User: The target is the RlpA-like protein double-psi beta-barrel domain-containing protein from Hymenoscyphus.

Target sequence: MQFPECILATLALSLPLASAFSGKATFYEPNGLGSCGQQLTADSGTVALSRSHDGNCGRTVRVNLNGRSVTAKVADACSGCVSDGIDLTKSKFLELGGNTGTASLSVSWDFV

Starting nanobody, numbered sequentially: EVQLVESGGGLVQAGGSLRLSCVASGITLSDRVLAWYRQPPGNERDWVATIRGDRTEYADSVKGRFTVSRDNAKNTLYLQMNSLEPEDTATYYCWDRLDDIWGQGTLVTVSS

The predicted pose of the binder on its target:
Amino acid sequence: MQFPECILATLALSLPLASAFSGKATFYEPNGLGSCGQQLTADSGTVALSRSHDGNCGRTVRVNLNGRSVTAKVADACSGCVSDGIDLTKSKFLELGGNTGTASLSVSWDFV
Amino acid sequence: EVQLVESGGGLVQAGGSLRLSCVASGITLSDRVLAWYRQPPGNERDWVATIRGDRTEYADSVKGRFTVSRDNAKNTLYLQMNSLEPEDTATYYCWDRLDDIWGQGTLVTVSS
Repeated sequence: MQFPECILATLALSLPLASAFSGKATFYEPNGLGSCGQQLTADSGTVALSRSHDGNCGRTVRVNLNGRSVTAKVADACSGCVSDGIDLTKSKFLELGGNTGTASLSVSWDFV
Repeated sequence: EVQLVESGGGLVQAGGSLRLSCVASGITLSDRVLAWYRQPPGNERDWVATIRGDRTEYADSVKGRFTVSRDNAKNTLYLQMNSLEPEDTATYYCWDRLDDIWGQGTLVTVSS
């Protein structure tokens, strides 16, 4: 009688509950040194987080909206973001389904 | 009650200049992320410029011609528009990211 498959089924329960954050996503066009020490542009594929998420430089987030998902590397700080609000480089905001006339999107996101 | 009120729009000849104002009441504009958007007649709204702290960002179509600034003493956001082109004809709106508040808009018409 083999219980390794029961252990694998237990692992398939995959209960590391990552609490998704909810907030506004906006876009920006960085041009210069970000708070994580990297030179940034609108095409860097990065995200800026609020101060409540300080200490996450280099981590990757997944941002979800309406069945779309994009990933972005944390590379900057968003001084104007509230709590779980995020600022995406423009290319990532467009990929998520925004356009340049869209001021903000209501998204969910988490670290991956 | 939070309000943003734009003014300073009007008719101007191509090559001319105009300064738009956005006066806030019910909030203090210092430390806020503020932006200008515009909607050309018959077209979708589009982003123009953002100010966040001491940093400014501009759409490519207006870089070098438009300047966004803030006067904290007057609680006012400005958009200085130079070298105006007929393509700049639009209703211009200011936006406050934190409270998601829009002004009513001010019309700019650039004649050739």

All structures and binding changes here are computed, not measured.

What happens to predicted affinity when R97L is introduced into the binder?

Advisor: It falls sharply. In CDR3, Arg97 hydrogen-bonds to the target's Lys24, Thr26 and Ile86. With leucine, no reliable complex emerges, perhaps because its short, nonpolar side chain cannot replace arginine's reach and polar bonds.

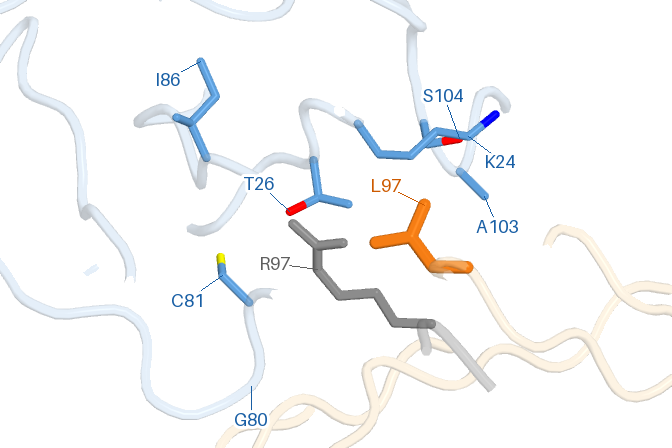
R97L near target Lys24, Thr26 and Ile86, with the old side chain gray, the new one orange and target residues blue. Only one of the repeated predictions is pictured each time, with dashes for its possible hydrogen bonds; a bond that most other predictions lack is treated as absent in the text.

User: Say we engineer E57F and D100E into the binder. Predicted gain, loss, or no real change?

Advisor: Gain. In CDR2, Phe57 gives up a hydrogen bond to the target's Glu29 backbone but extends its packing from Tyr28 and Glu29 to Pro30. It also removes a negative charge beside Glu29. In CDR3, Glu100 keeps the salt bridge to target Lys24 and reaches Ser104, while binder Arg55 gains a salt bridge to Asp76. Either mutation could be responsible, and both enter the working design.

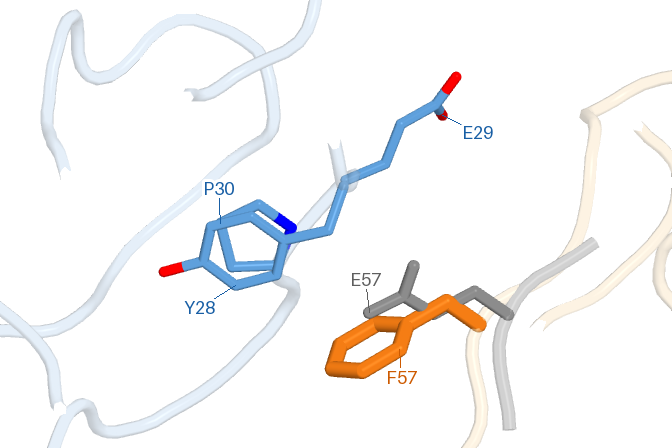
E57F beside target Tyr28, Glu29 and Pro30.

User: Are R55M and R97K likely to strengthen binding?

Advisor: No, they probably weaken it greatly, leaving no dependable pose. Methionine cannot form Arg55's salt bridge to target Asp76, and lysine offers fewer hydrogen-bonding groups than Arg97 near target Lys24 and Thr26. Either change might explain it.

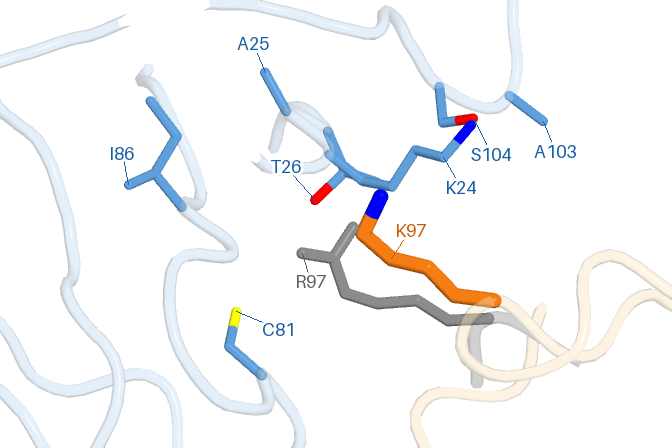
R97K overlaid on the earlier pose, near target Lys24 and Thr26.

User: Are V33I and F57W predicted to harm or help the complex?

Advisor: They harm it badly, and the binder's placement becomes uncertain. Val33, in CDR1, rests against target Gly80, and Phe57 against Tyr28, Glu29 and Pro30. Both replacements are larger, so crowding at either site is plausible.

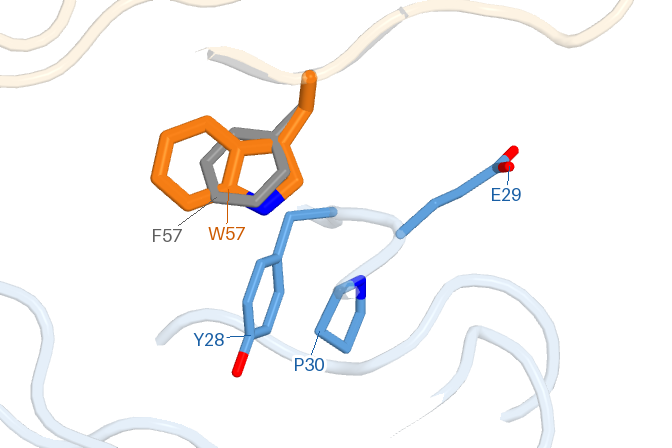
F57W overlaid on the earlier pose, beside target Tyr28, Glu29 and Pro30.

User: How does computed affinity respond to Y58W with W95F?

Advisor: It falls. Binder position 58 only grazes target Glu29 with either ring. In CDR3, Trp95 spans target Thr26, Ala103 and Ser104, whereas phenylalanine covers only Ala103. Binder Arg97 also trades its bond to the Lys24 backbone for a salt bridge to Asp87. The smaller ring is a plausible cause, though it isn't tested alone.

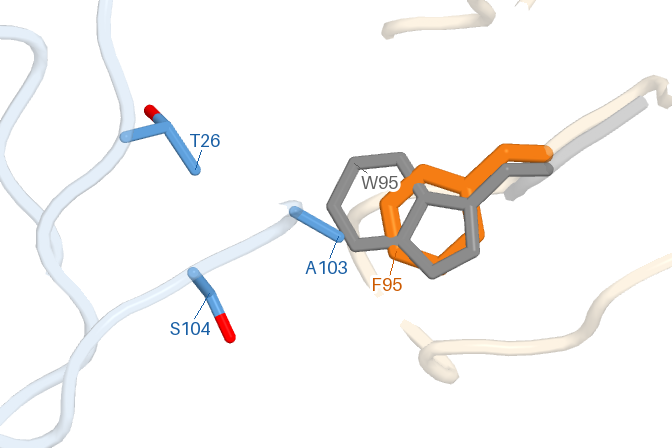
W95F near target Thr26, Ala103 and Ser104.

User: Suppose we make G53P. Does modelled binding gain, lose, or stay put?

Advisor: It gains. Gly53 in CDR2 merely brushes target Ser79. Proline settles against Gly80, and the binder's neighboring Asp54 gains a hydrogen bond to Ser79. The ring may both fill a small gap and stiffen the loop. Pro53 joins the working design.

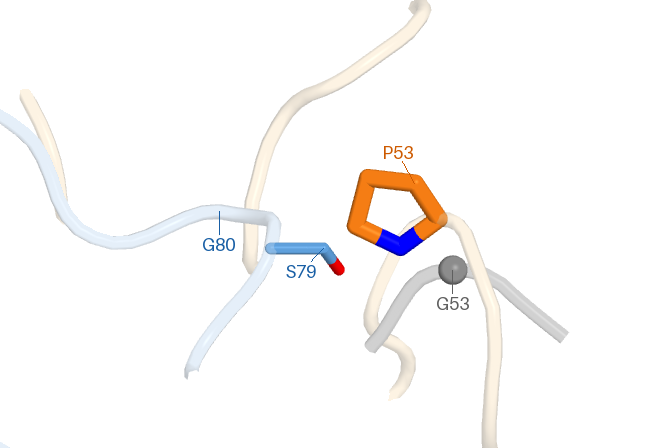
G53P beside target Ser79 and Gly80.

User: Is R55Y likely to tighten binding?

Advisor: No, it probably loosens it a great deal. Arg55 pairs with target Asp76 and hydrogen-bonds to the Ala77 backbone. Uncharged tyrosine does neither, only skimming Tyr28, Glu29 and Pro30. Binder Val33 and Arg52 also lose packing against Gly80 and Cys78, suggesting that Arg55 anchors this side of the interface.

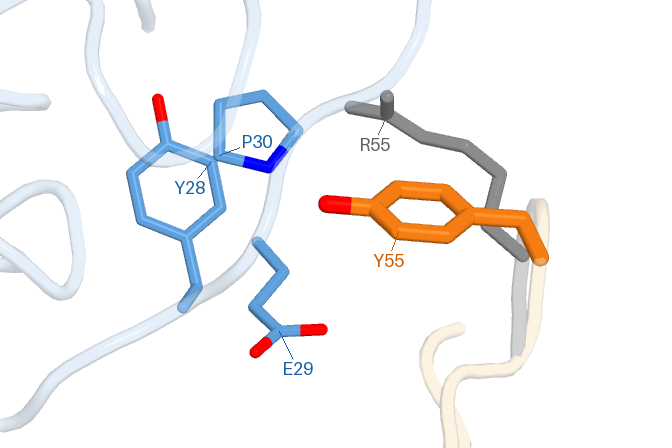
R55Y near target Tyr28, Glu29 and Pro30, with the old binder overlaid on the new pose.

User: Should we expect P53L to be harmful or helpful?

Advisor: Very harmful in the prediction, which finds no convincing pose. Pro53 sits against target Gly80. Leucine may be too bulky there, and it lacks proline's backbone restraint.

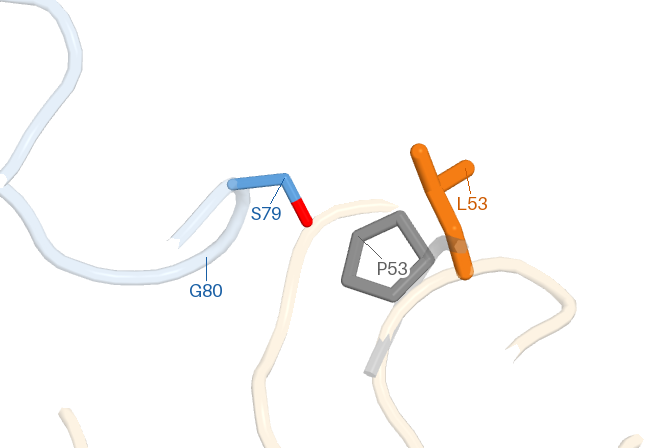
P53L overlaid on the earlier pose, beside target Ser79 and Gly80.

User: What do D31G and V33L do to predicted affinity?

Advisor: It drops steeply, with no trustworthy complex. Both CDR1 residues face target Gly80, Asp31 lightly and Val33 closely. Glycine could loosen the loop, or leucine could crowd the contact; this variant can't distinguish the two.

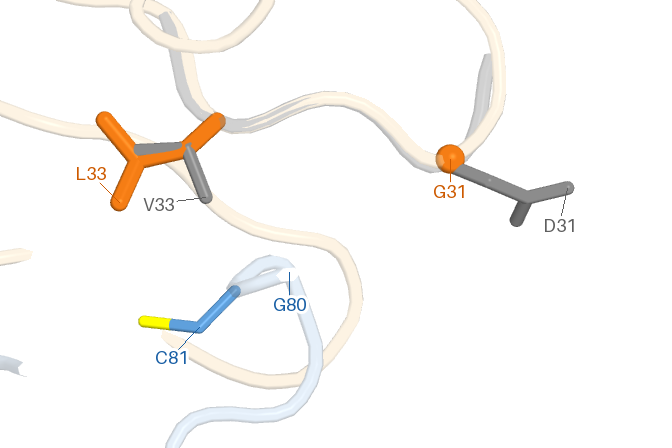
V33L and D31G overlaid on the earlier pose, near target Gly80 and Cys81.

User: Say we introduce P53R. Predicted gain, loss, or no real change?

Advisor: A large loss. Proline's contact with target Gly80 gives way to an unresolved pose. A charged side chain fails here as a greasy one does, suggesting that the position needs something compact.

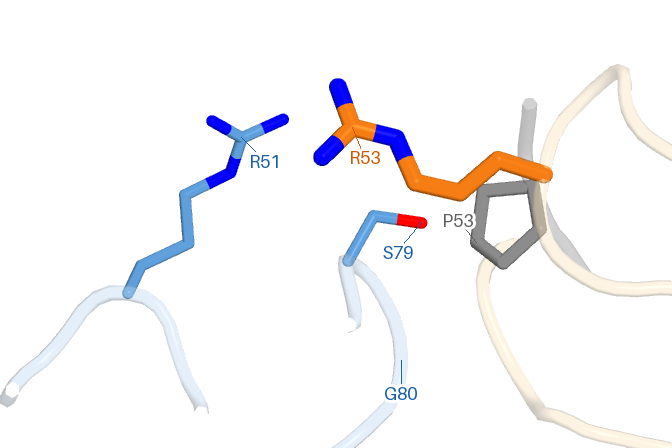
P53R overlaid on the earlier pose, near target Arg51, Ser79 and Gly80.

User: Are V33F and E100W likely to improve binding?

Advisor: No, they probably weaken it severely, and no clear docking remains. Phenylalanine adds bulk where Val33 meets target Gly80, while tryptophan cannot make Glu100's salt bridge to Lys24. Every enlargement of Val33 so far accompanies a loss, but always alongside another mutation.

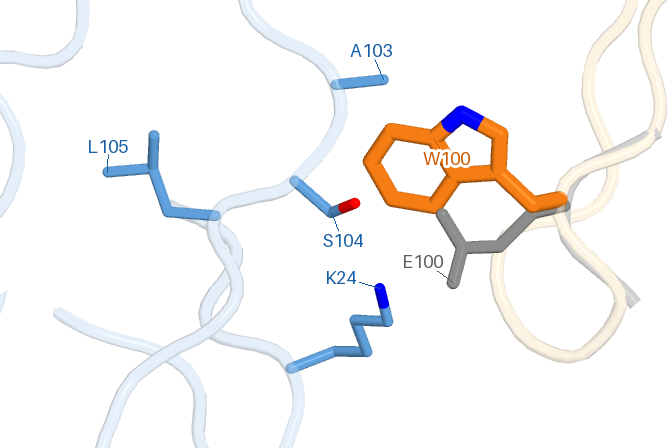
E100W overlaid on the earlier pose, near target Lys24 and Ser104.

User: Are R97Y and L98E harmful or helpful to the modelled complex?

Advisor: Helpful. Tyr97 loses arginine's hydrogen bonds to target Thr26 and Ile86, but lies across Lys24, Thr26, Cys81 and Val82 and bonds to the Val82 backbone. Glu98 retains leucine's contact with Val82, and both new residues make backbone hydrogen bonds with Lys24. Binder Trp95 loses contact with Thr26. Tyrosine may offer a broad surface and polar tip that leucine lacks at 97, though the credit can't be divided. Both mutations enter the working design.

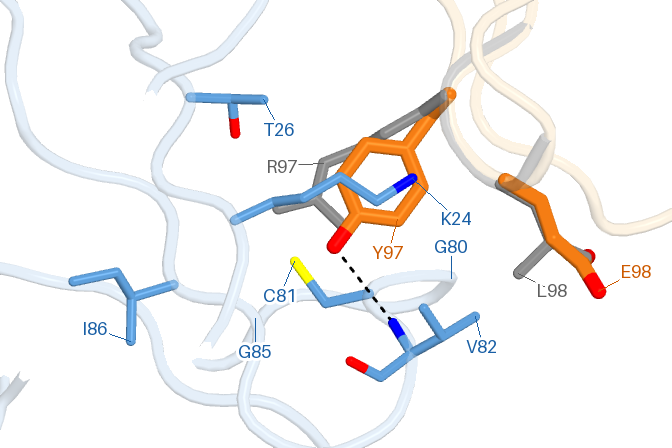
R97Y and L98E among target Lys24, Thr26, Cys81 and Val82.

User: What happens to computed affinity with R55G and E100D?

Advisor: It falls sharply. Glycine makes no lasting contact where Arg55 holds target Asp76 and Ala77. The shorter Asp100 loses its bonds to Lys24 and Ser104, and binder Tyr97 loses its bond to Val82. Given R55Y, the missing arginine is a likely contributor.

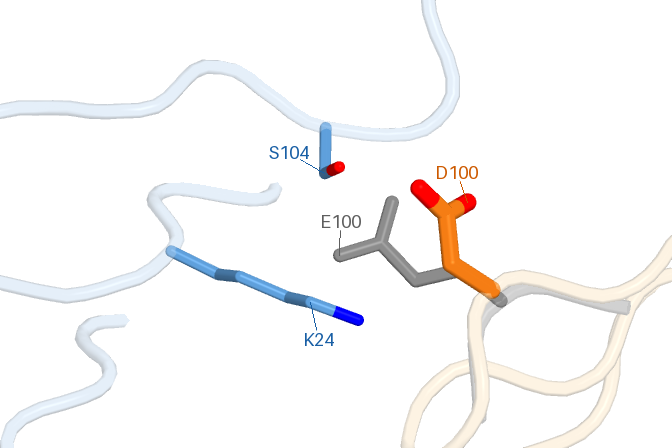
E100D near target Lys24 and Ser104.

User: Suppose we pair D54N with E100D. Predicted gain, loss, or no real change?

Advisor: No real change. Asn54 keeps the hydrogen bond to target Ser79, so charge seems unnecessary there. Asp100 only grazes Lys24, and binder Arg55 loses its bond to Ala77, but Arg52 adds bonds to Thr26 and Ser79, possibly compensating. The working design stays as it is.

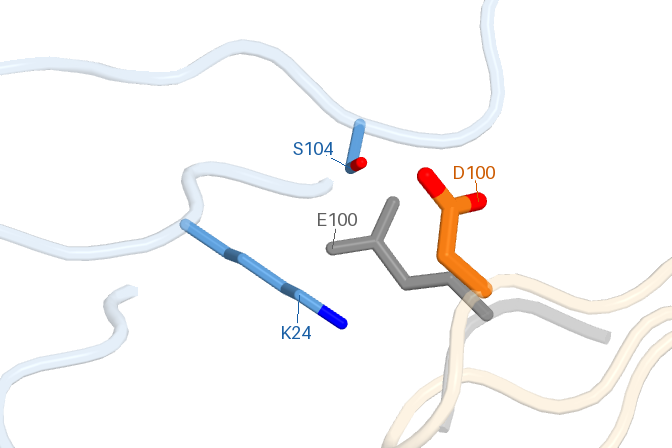
E100D beside target Lys24 and Ser104.

User: Are R52N and Y58F likely to strengthen binding?

Advisor: No, they probably weaken it greatly, leaving no credible pose. Arg52 in CDR2 forms a salt bridge with target Asp87, bonds to the Ala77 backbone and leans on Cys78. Asparagine lacks its length and charge. Binder Tyr58 hardly meets Glu29, so R52N is the likelier cause, though it isn't isolated.

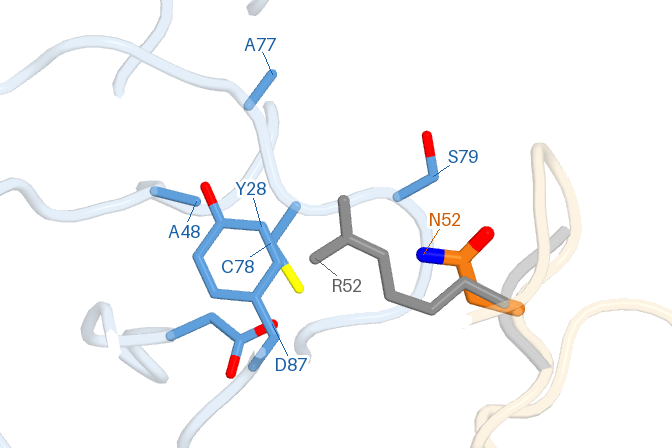
R52N overlaid on the earlier pose, near target Ala77, Cys78 and Asp87.

User: Is E100D alone predicted to be harmful or helpful?

Advisor: Neither; roughly neutral, so Glu100 stays. Aspartate loses the bonds to target Lys24 and Ser104, while binder Arg52 gains one to Thr26. This points to R55G as the cause of that pair's loss, and hints that E57F matters more than D100E in their joint gain.

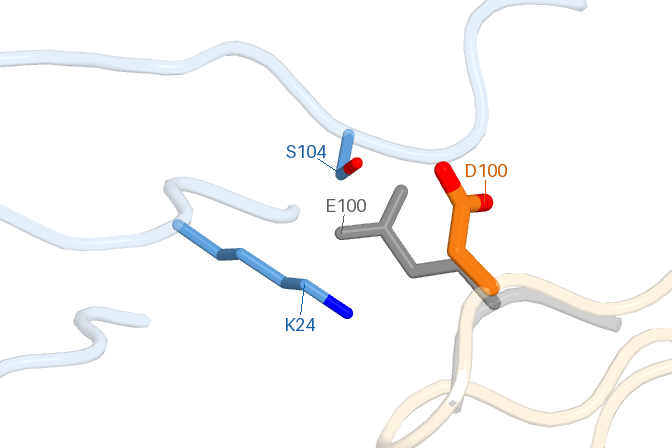
E100D on its own, near target Lys24 and Ser104.

User: Which design is best overall, and what does this target want?

Advisor: The best carries G53P, E57F, R97Y, L98E and D100E. It is predicted to bind far better than the starting nanobody, with a confidently modelled interface.

Final sequence: EVQLVESGGGLVQAGGSLRLSCVASGITLSDRVLAWYRQPPGNERDWVATIRPDRTFYADSVKGRFTVSRDNAKNTLYLQMNSLEPEDTATYYCWDYEDEIWGQGTLVTVSS

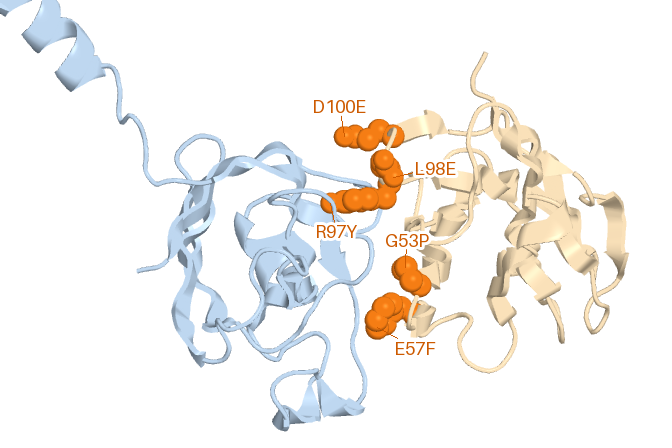
The final complex, with the target pale blue, the binder pale orange and mutated side chains as orange spheres.

The predictions favor arginines at binder positions 52 and 55, facing target Asp87 and Asp76, and a compact proline at 53 against Ser79 and Gly80. They favor aromatic side chains too: Phe57 on target Tyr28 and Pro30, Trp95 on Ala103 and Ser104, and Tyr97, accompanied by Glu98, between Lys24 and Val82. Binder position 100 accepts either acid, and 54 accepts aspartate or asparagine.

Framework residues Tyr37, Arg45, Asp46, Trp47 and Trp102 also contact the target, mainly around Thr100, Gly101 and Ala103, but their importance is untested.

The predictions argue against removing the CDR2 arginines, placing leucine at 97 or putting long side chains at 53. Less certainly, they discourage enlarging Val33 against target Gly80 or shrinking Trp95.